A binder for this site on a bacterial DUF72 domain-containing protein faced a mixed chemical problem. Helices, strands and loops placed nonpolar side chains close to charged ones and to backbone groups able to form hydrogen bonds. Covering nonpolar surface is generally favorable, but any polar group stripped of water along the way needs a new partner.

The target sequence was: MQRRELEYLSRQMNSAEINGSFYSLQRPERYRAWVEQTPDGFVFAVKGGRYITHMKQLRDVEVPLANFFASGVLALGEKLGPILWQLPPRLVFDAERLRAFFDLLPRTTQAAAELAKKHDDKLKGEPHTDSGPERPLRYALEVRHPSFRSPEFFDLLRGNGIASVVADSAGTWITLEEVTADFVYVRLHGDEELYASGYSEQALQRWAEKIRKWQDGKRDAYVYFDNDIKVKAPGDAIRLAEILS

The starting binder, a nanobody, was: QVQLVESGGGVVQPGRSLRLSCAASGSKYTLAVMGWYRQAPGKQRELVASISVGDGSTNYADSVKGRFTISRDNSKNTMYLQMNSLKPEDTAVYYCYAIYLLQLPDVSPPFALYWGQGTQVTVSS

Predicted complex (target, then binder):
Amino acid sequence: MQRRELEYLSRQMNSAEINGSFYSLQRPERYRAWVEQTPDGFVFAVKGGRYITHMKQLRDVEVPLANFFASGVLALGEKLGPILWQLPPRLVFDAERLRAFFDLLPRTTQAAAELAKKHDDKLKGEPHTDSGPERPLRYALEVRHPSFRSPEFFDLLRGNGIASVVADSAGTWITLEEVTADFVYVRLHGDEELYASGYSEQALQRWAEKIRKWQDGKRDAYVYFDNDIKVKAPGDAIRLAEILS
Amino acid sequence: QVQLVESGGGVVQPGRSLRLSCAASGSKYTLAVMGWYRQAPGKQRELVASISVGDGSTNYADSVKGRFTISRDNSKNTMYLQMNSLKPEDTAVYYCYAIYLLQLPDVSPPFALYWGQGTQVTVSS
Repeated sequence: MQRRELEYLSRQMNSAEINGSFYSLQRPERYRAWVEQTPDGFVFAVKGGRYITHMKQLRDVEVPLANFFASGVLALGEKLGPILWQLPPRLVFDAERLRAFFDLLPRTTQAAAELAKKHDDKLKGEPHTDSGPERPLRYALEVRHPSFRSPEFFDLLRGNGIASVVADSAGTWITLEEVTADFVYVRLHGDEELYASGYSEQALQRWAEKIRKWQDGKRDAYVYFDNDIKVKAPGDAIRLAEILS
Repeated sequence: QVQLVESGGGVVQPGRSLRLSCAASGSKYTLAVMGWYRQAPGKQRELVASISVGDGSTNYADSVKGRFTISRDNSKNTMYLQMNSLKPEDTAVYYCYAIYLLQLPDVSPPFALYWGQGTQVTVSS
């Protein structure tokens, strides 16, 4: 029984967000290397490509989505966690656009593998179109334009089971704190300075209180620190996990 | 891939000392932190001590300050916990842990946590 408590702490700590996928399509061997580098039970969130969110602004993205999945996301297997779509700060809330995008998103690894077969020749290596055992896919949406502070937006997310991302950007962009799915996704970019500052004990206590409330005894929480210029994120992550346990 | 092997546990009388070792192997990626947790029967786990690989800074639980010393042999990726003036309250399974930096910048946060299998320390007359 003592070992189970340590395994629980490990699972709270052993998660990371893959960000390289935002900048370029990765290759399946890269995803497999991440799997090999990490212990059993590790979970990777995957940031969706900026071509989809920033260049195409979610329009006409079926083939871009096929390329994204074919690039190796499914090679993460049991370690595949939520997929994050971060929208640019100037993209305003448009319900019809979001509905169309959400309708394209595969909700299982089998559906994602079928979509991946529609890829084009932008992949640099052999595509990965194998679903593995069927598992559900989870999505989180990070928005940065003030127009998303809207009951209609949150209702749309809830109707689609997509998590509204809670992001602490040190005041740079809006912060939304609505629970819209059966899990919570939090991005902590620095308490006082975007990407640079660590979090004080008091700040971690306040975040832990909020996360505990949002979990409501039943929801997974995916919490990612990105304040790592001087390797501060490991300490902050350990401390937050201790507070939440 | 990563393996953490603890040694040095055992049964000792109160007031005596033990030295625990933890050897880390199996990864070419950078160790960032090593440390010890312990768990006594029926109690929650607690952090005992940790050491940062970069600057050598240490952290100790209040219950062990002044009695335990964590140190590291940089050349062997081996960490030690010198446990002096042992008390019955120190009886627990001691678990080594290590945090490795993953190759970055593609992943955030860029680390993974690994545990050893644990070694029993029993302090009794």

Every structure and binding outcome described here was predicted by computer modelling, and none was measured. Residues are numbered sequentially along each chain, without an antibody numbering scheme.

The starting binder made many of its contacts through its third complementarity-determining region, CDR3. This loop paired its backbone with target Glu17, Asn19 and Gly20 and set nonpolar side chains against target Met13, Trp34, Pro39 and Phe42. Tyr29 in CDR1 and several framework residues also touched the target.

The first variant changed aspartate 106 to isoleucine and valine 107 to lysine in CDR3, and predicted affinity fell. Asp106 had formed a salt bridge with target Arg30 and backbone hydrogen bonds with Asn19 and Gly20, while Val107 had rested on target Trp34. The variant could not be placed reliably, so its contacts were unknown. Losing a charge pair or putting a charge in a nonpolar contact could each have been costly. The starting design remained the running best.

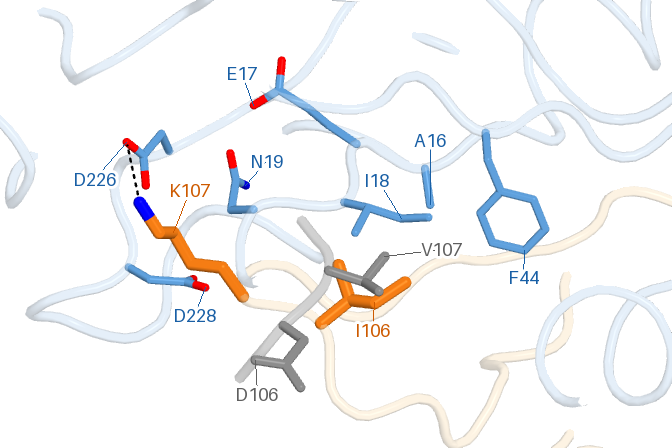
Aspartate 106 to isoleucine and valine 107 to lysine, with old side chains gray, new ones orange and target residues, including Glu17, Ile18 and Asn19, blue. The close-ups each come from a single predicted structure, whose polar contacts are dashed; only those that persist from model to model count as bonds in the text.

Swapping proline 110 to alanine and phenylalanine 111 to valine made the modelled interaction stronger. Pro110 had lacked a steady partner, whereas Ala110 met target Ala16. Phe111 had lain against target Pro234 and Ala237, and Val111 lay against Met13 and Ile238. The binder also shifted, bringing its Leu101 onto target Pro234 and giving up several framework contacts. A smaller side chain and a freer backbone may have let CDR3 settle differently, though neither swap could be credited alone. Both were carried forward.

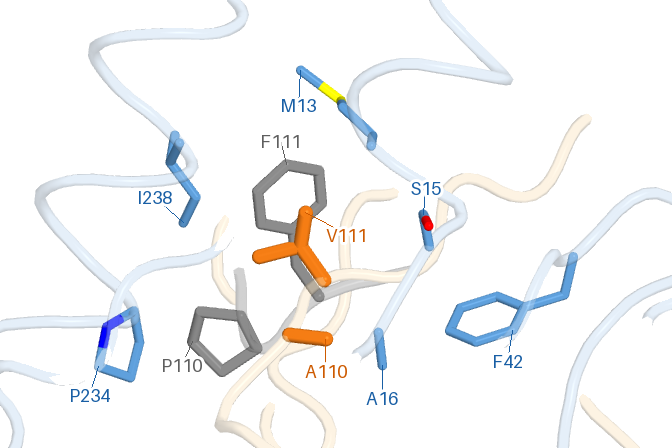
Proline 110 to alanine and phenylalanine 111 to valine near target Met13, Ala16 and Ile238, with the old binder laid onto the new pose.

With serine 108 to tyrosine and alanine 112 to aspartate, predicted affinity was far lower than for the running best. Ser108 had hydrogen-bonded to the backbone of target Glu17, and Ala112 had touched target Pro39. No trustworthy arrangement of the new complex emerged. A bulky ring may have crowded the target strand, or a carboxylate may have suited the nonpolar proline poorly. The pair was dropped.

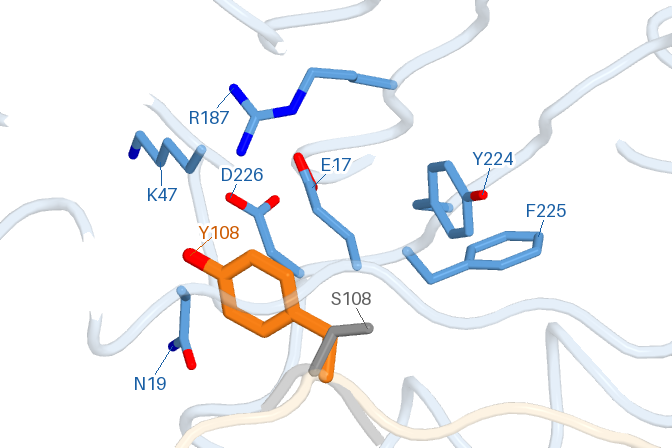
Serine 108 to tyrosine near target Glu17, Tyr224 and Phe225.

Changing leucine 113 to asparagine left predicted affinity about the same. Leu113, late in CDR3, had contacted target Leu9, Ser10 and Met13, with its backbone bonded to Asn14. Asn113 kept that bond and added a side-chain hydrogen bond to Asn14, but lost the packing, and binder Leu104 left target Trp34. The polar gain seemed to offset the nonpolar losses, and the running best stood.

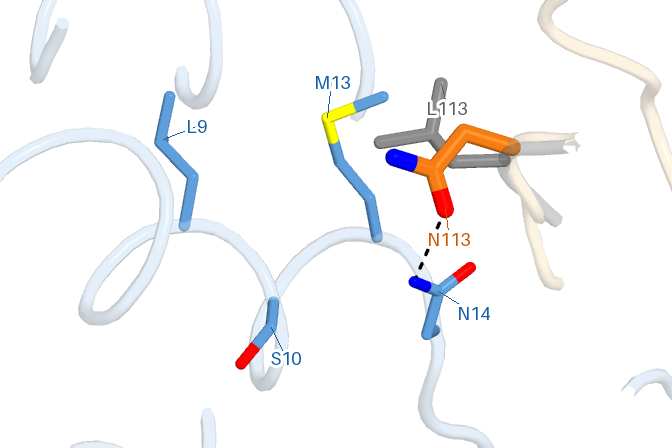
Leucine 113 to asparagine beside target Leu9, Ser10, Met13 and Asn14.

A variant combining proline 105 to glutamate with leucine 113 to valine roughly matched the running best in silico. The backbone at binder position 105, already bonded to target Trp34, now reached Arg30 too. The shorter Val113 held on to target Met13 and Asn14 but no longer touched Leu9 or Ser10. Binder Tyr37 and Trp115 picked up Leu9, perhaps compensating. Neither swap was kept.

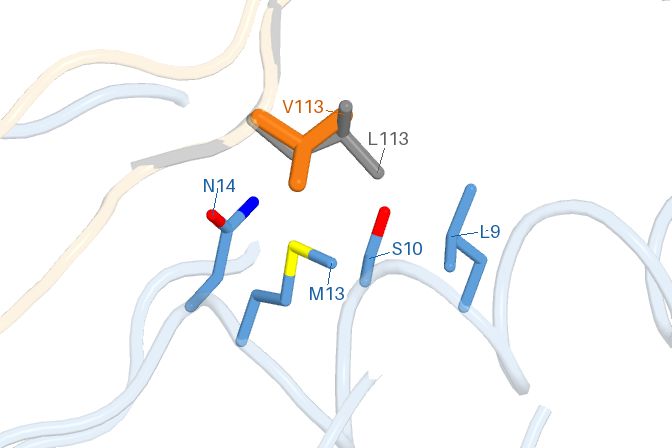
Leucine 113 to valine beside target Leu9, Ser10, Met13 and Asn14.

The swap of alanine 112 to leucine was predicted to stabilize the complex. Alanine's methyl group had reached only target Pro39, while leucine spanned Asn14, Pro39 and Phe42. Proline and phenylalanine rings both offer hydrocarbon surfaces, so the longer side chain probably helped by shielding more of them from water. A few contacts changed elsewhere, with binder Val107 gaining target Ile18, for example. Leu112 joined the running best.

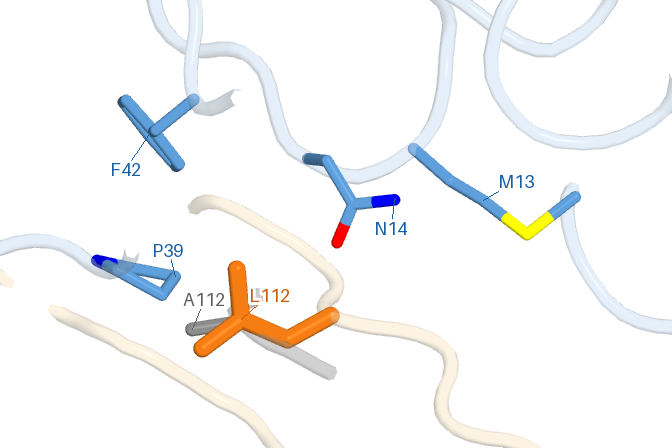
Alanine 112 to leucine among target Asn14, Pro39 and Phe42.

In CDR1, tyrosine 29 to phenylalanine made no appreciable difference to predicted affinity. Removing the hydroxyl removed a hydrogen bond to the backbone of target Gln37, while the ring stayed on Pro39. That bond was apparently worth little, as often happens when water can serve as an alternative partner. Tyr29 was retained.

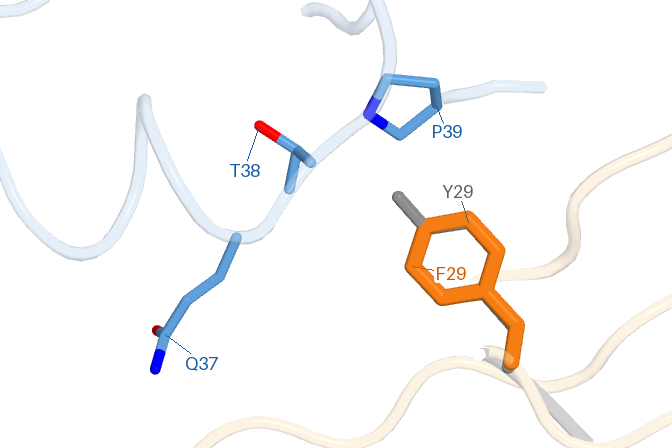
Tyrosine 29 to phenylalanine near target Gln37, Thr38 and Pro39.

When tyrosine 29 to aspartate was paired with alanine 110 to serine, the modelled interaction got weaker. Asp29 had no consistent contact, forfeiting both the bond to target Gln37 and the ring contact with Pro39. Ser110 touched target Phe42, as alanine had in the running best, and also Ala16. The cost could have come from the missing ring or from a hydroxyl among nonpolar neighbors. Both swaps were discarded.

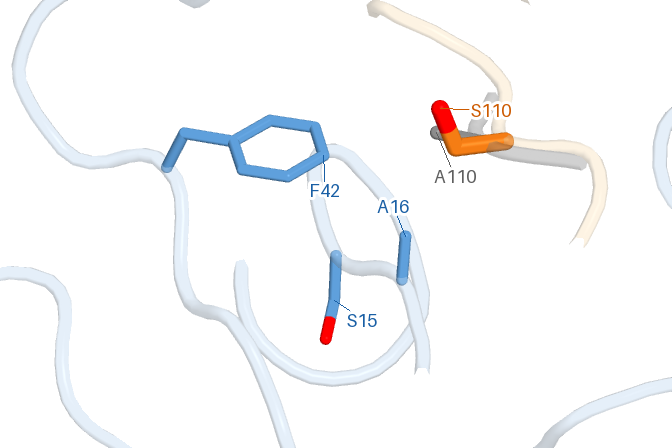
Alanine 110 to serine near target Ser15, Ala16 and Phe42.

Leucine 102 to aspartate and glutamine 103 to glutamate, both in CDR3, sent predicted affinity sharply lower. Leu102 had leaned on target Thr38 and Phe42, and Asp102 exchanged these for a hydrogen bond to Gln37. Binder residue 103 merely grazed the target, at Pro234 before and Gln37 after. Lost packing and the expense of partly dehydrating adjacent carboxylates were plausible causes, which new contacts farther along the loop did not offset. The running best was unchanged.

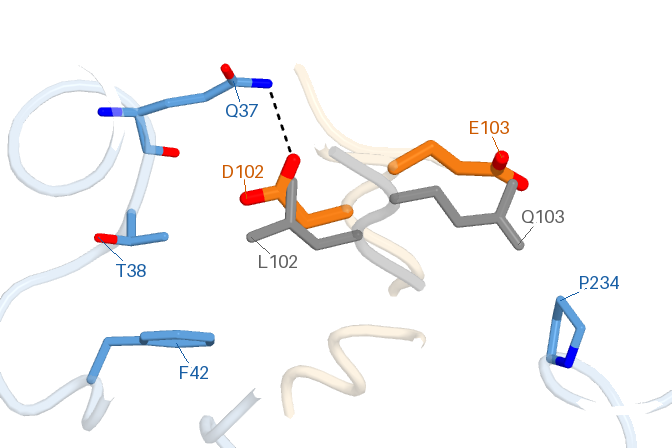
Leucine 102 to aspartate and glutamine 103 to glutamate near target Gln37, Thr38, Phe42 and Pro234.

After a swap of leucine 112 to isoleucine, the modelled interaction was about as strong as before. Isoleucine touched the same target residues, Asn14, Pro39 and Phe42, which suggested that size and nonpolar character mattered more here than where the chain branched. Leucine stayed.

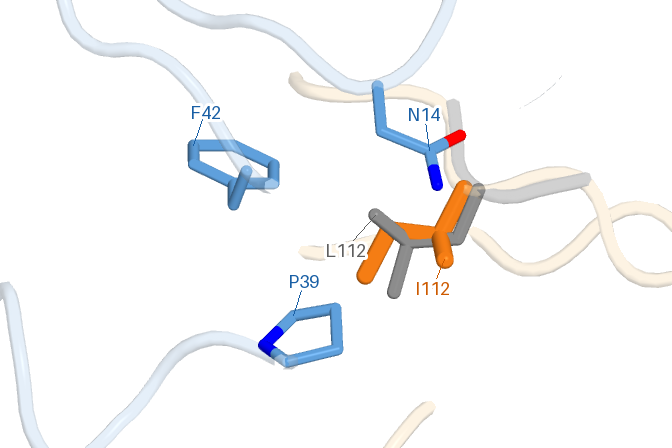
Leucine 112 to isoleucine among target Asn14, Pro39 and Phe42.

Changing leucine 112 to aspartate was predicted to destabilize the complex. Asp112 still touched target Asn14 but lost Pro39 and Phe42, and the backbone of binder Leu113 lost its bond to Asn14. Aspartate resembles leucine in outline, so the comparison pointed to chemistry: a charged group was probably a poor cover for these rings. The swap was not adopted.

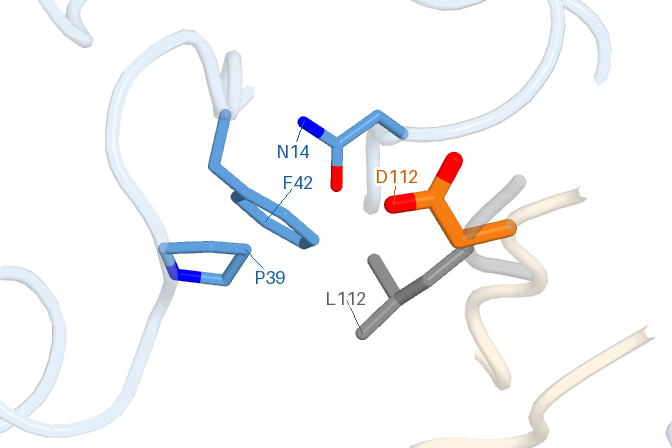
Leucine 112 to aspartate among target Asn14, Pro39 and Phe42.

Together, leucine 102 to isoleucine and leucine 113 to arginine held predicted affinity about level. Ile102 only brushed target Thr38, Pro39 and Phe42, a looser contact than leucine's. Arg113 stayed against target Met13 and hydrogen-bonded to Ser245, although the backbone bond to Asn14 was gone. Arginine can pack with its hydrocarbon stem while bonding through its tip, so gains and losses may have cancelled. Neither swap was carried forward.

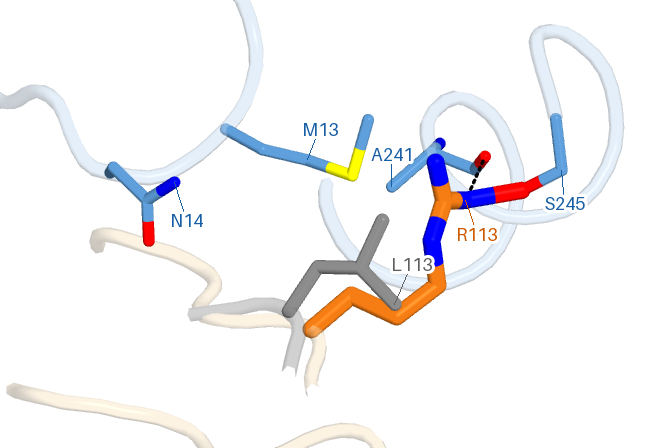
Leucine 113 to arginine near target Met13, Asn14 and Ser245.

The variant with isoleucine 99 to asparagine performed much like the running best in silico. Ile99, early in CDR3, had sat against Ile238 and Glu242 on a target helix, whereas Asn99 made only glancing contact with Met13 and Glu242. The contacts did not explain why the lost packing cost so little. Ile99 remained.

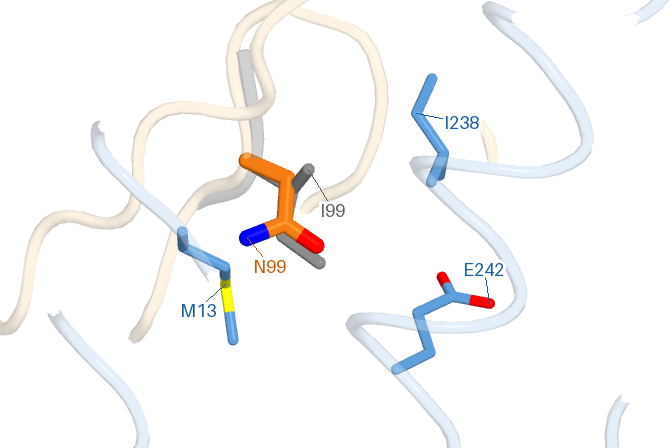
Isoleucine 99 to asparagine near target Met13, Ile238 and Glu242.

Swapping aspartate 106 to tyrosine left the predicted stability of the complex essentially unchanged. The salt bridge to target Arg30 disappeared, but the ring lay against Gly20, Arg30 and Trp34, and the backbone bonds to Asn19 and Gly20 survived. The charge pair thus appeared replaceable, at least by an aromatic side chain offering other contacts. The running best kept Asp106.

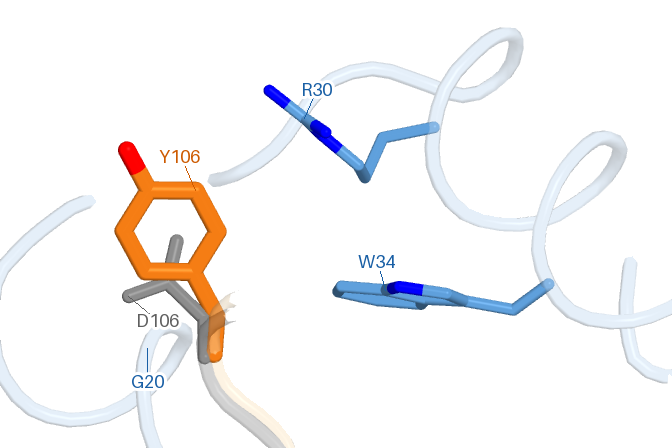
Aspartate 106 to tyrosine near target Gly20, Arg30 and Trp34.

Leucine 113 to asparagine was tried again, now next to Leu112, and predicted affinity rose. Asn113 added its side-chain hydrogen bond to target Asn14 while preserving both the backbone bond and the contact with Met13. Next to Ala112, the same swap had sacrificed packing against target Leu9, Ser10 and Met13. Here Leu113 had been packing only on Met13, so the new bond seemed to come without that price. A swap's value could evidently depend on its neighbor, and this variant became the running best.

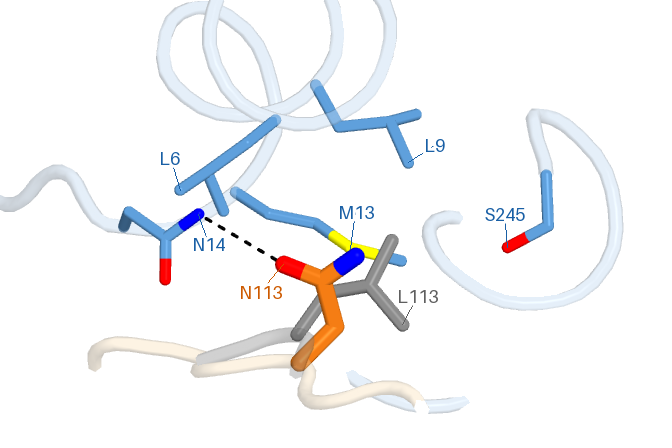
Leucine 113 to asparagine near target Leu9, Met13 and Asn14.

With tyrosine 97 to glutamate, at the base of CDR3, predicted affinity held steady. Tyr97 had made no lasting contact, and Glu97 formed a hydrogen bond to target Ser245. That bond may only have repaid the cost of drawing a carboxylate away from water, and the swap was left out.

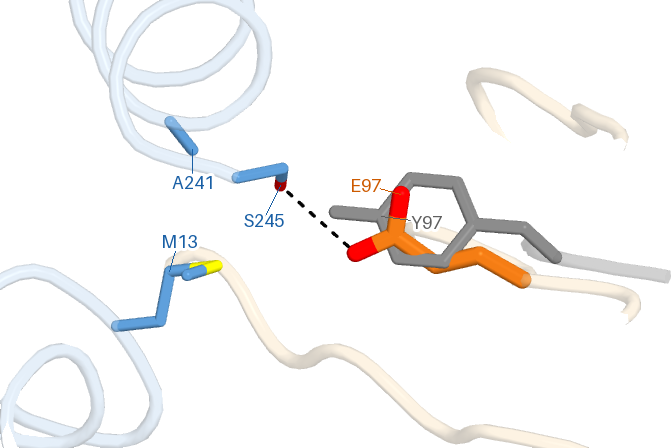
Tyrosine 97 to glutamate near target Met13, Ala241 and Ser245.

The overall best design carried proline 110 to alanine, phenylalanine 111 to valine, alanine 112 to leucine and leucine 113 to asparagine. It far outperformed the starting design in silico, although its interface was modelled with only moderate confidence.

Its sequence was: QVQLVESGGGVVQPGRSLRLSCAASGSKYTLAVMGWYRQAPGKQRELVASISVGDGSTNYADSVKGRFTISRDNSKNTMYLQMNSLKPEDTAVYYCYAIYLLQLPDVSPAVLNYWGQGTQVTVSS

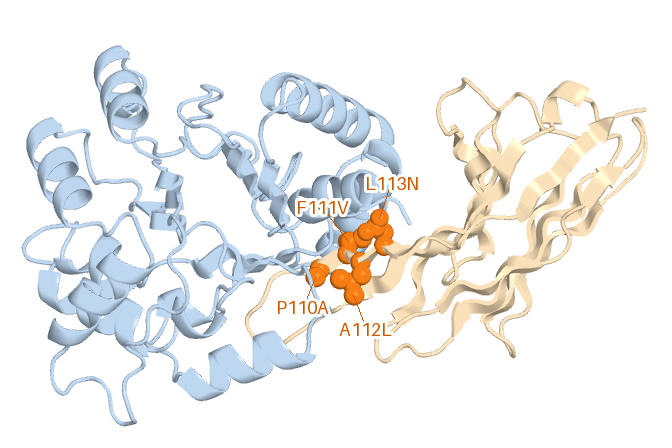
The final complex, with the target pale blue, the binder pale orange and side chains that differ from the start as orange spheres.

For this target, the predictions favored an interface carried by CDR3, with the backbone of binder residues 106, 108 and 111 paired to target Asn19 and Gly20, Glu17, and Asn14, respectively. Around those bonds lay nonpolar contacts, including binder Leu102 on target Thr38 and Val107 on Trp34. The models preferred compact alanine and valine as a pair at 110 and 111, and leucine or isoleucine at 112 to cover target Pro39 and Phe42. With Leu112 present, they favored asparagine at 113 to bond with target Asn14. Position 106 accepted aspartate or tyrosine, position 29 tyrosine or phenylalanine, and positions 97 and 99 each tolerated a polar swap.

The predictions argued against aspartate at 112. They also disfavored, as pairs whose members could not be blamed separately, acids at 102 and 103, Tyr108 with Asp112, Ile106 with Lys107, and Asp29 with Ser110. Every variant that underperformed had put a charge in place of a side chain that packed against nonpolar target surface, although arginine was tolerated at 113, where it kept its packing and found a polar partner.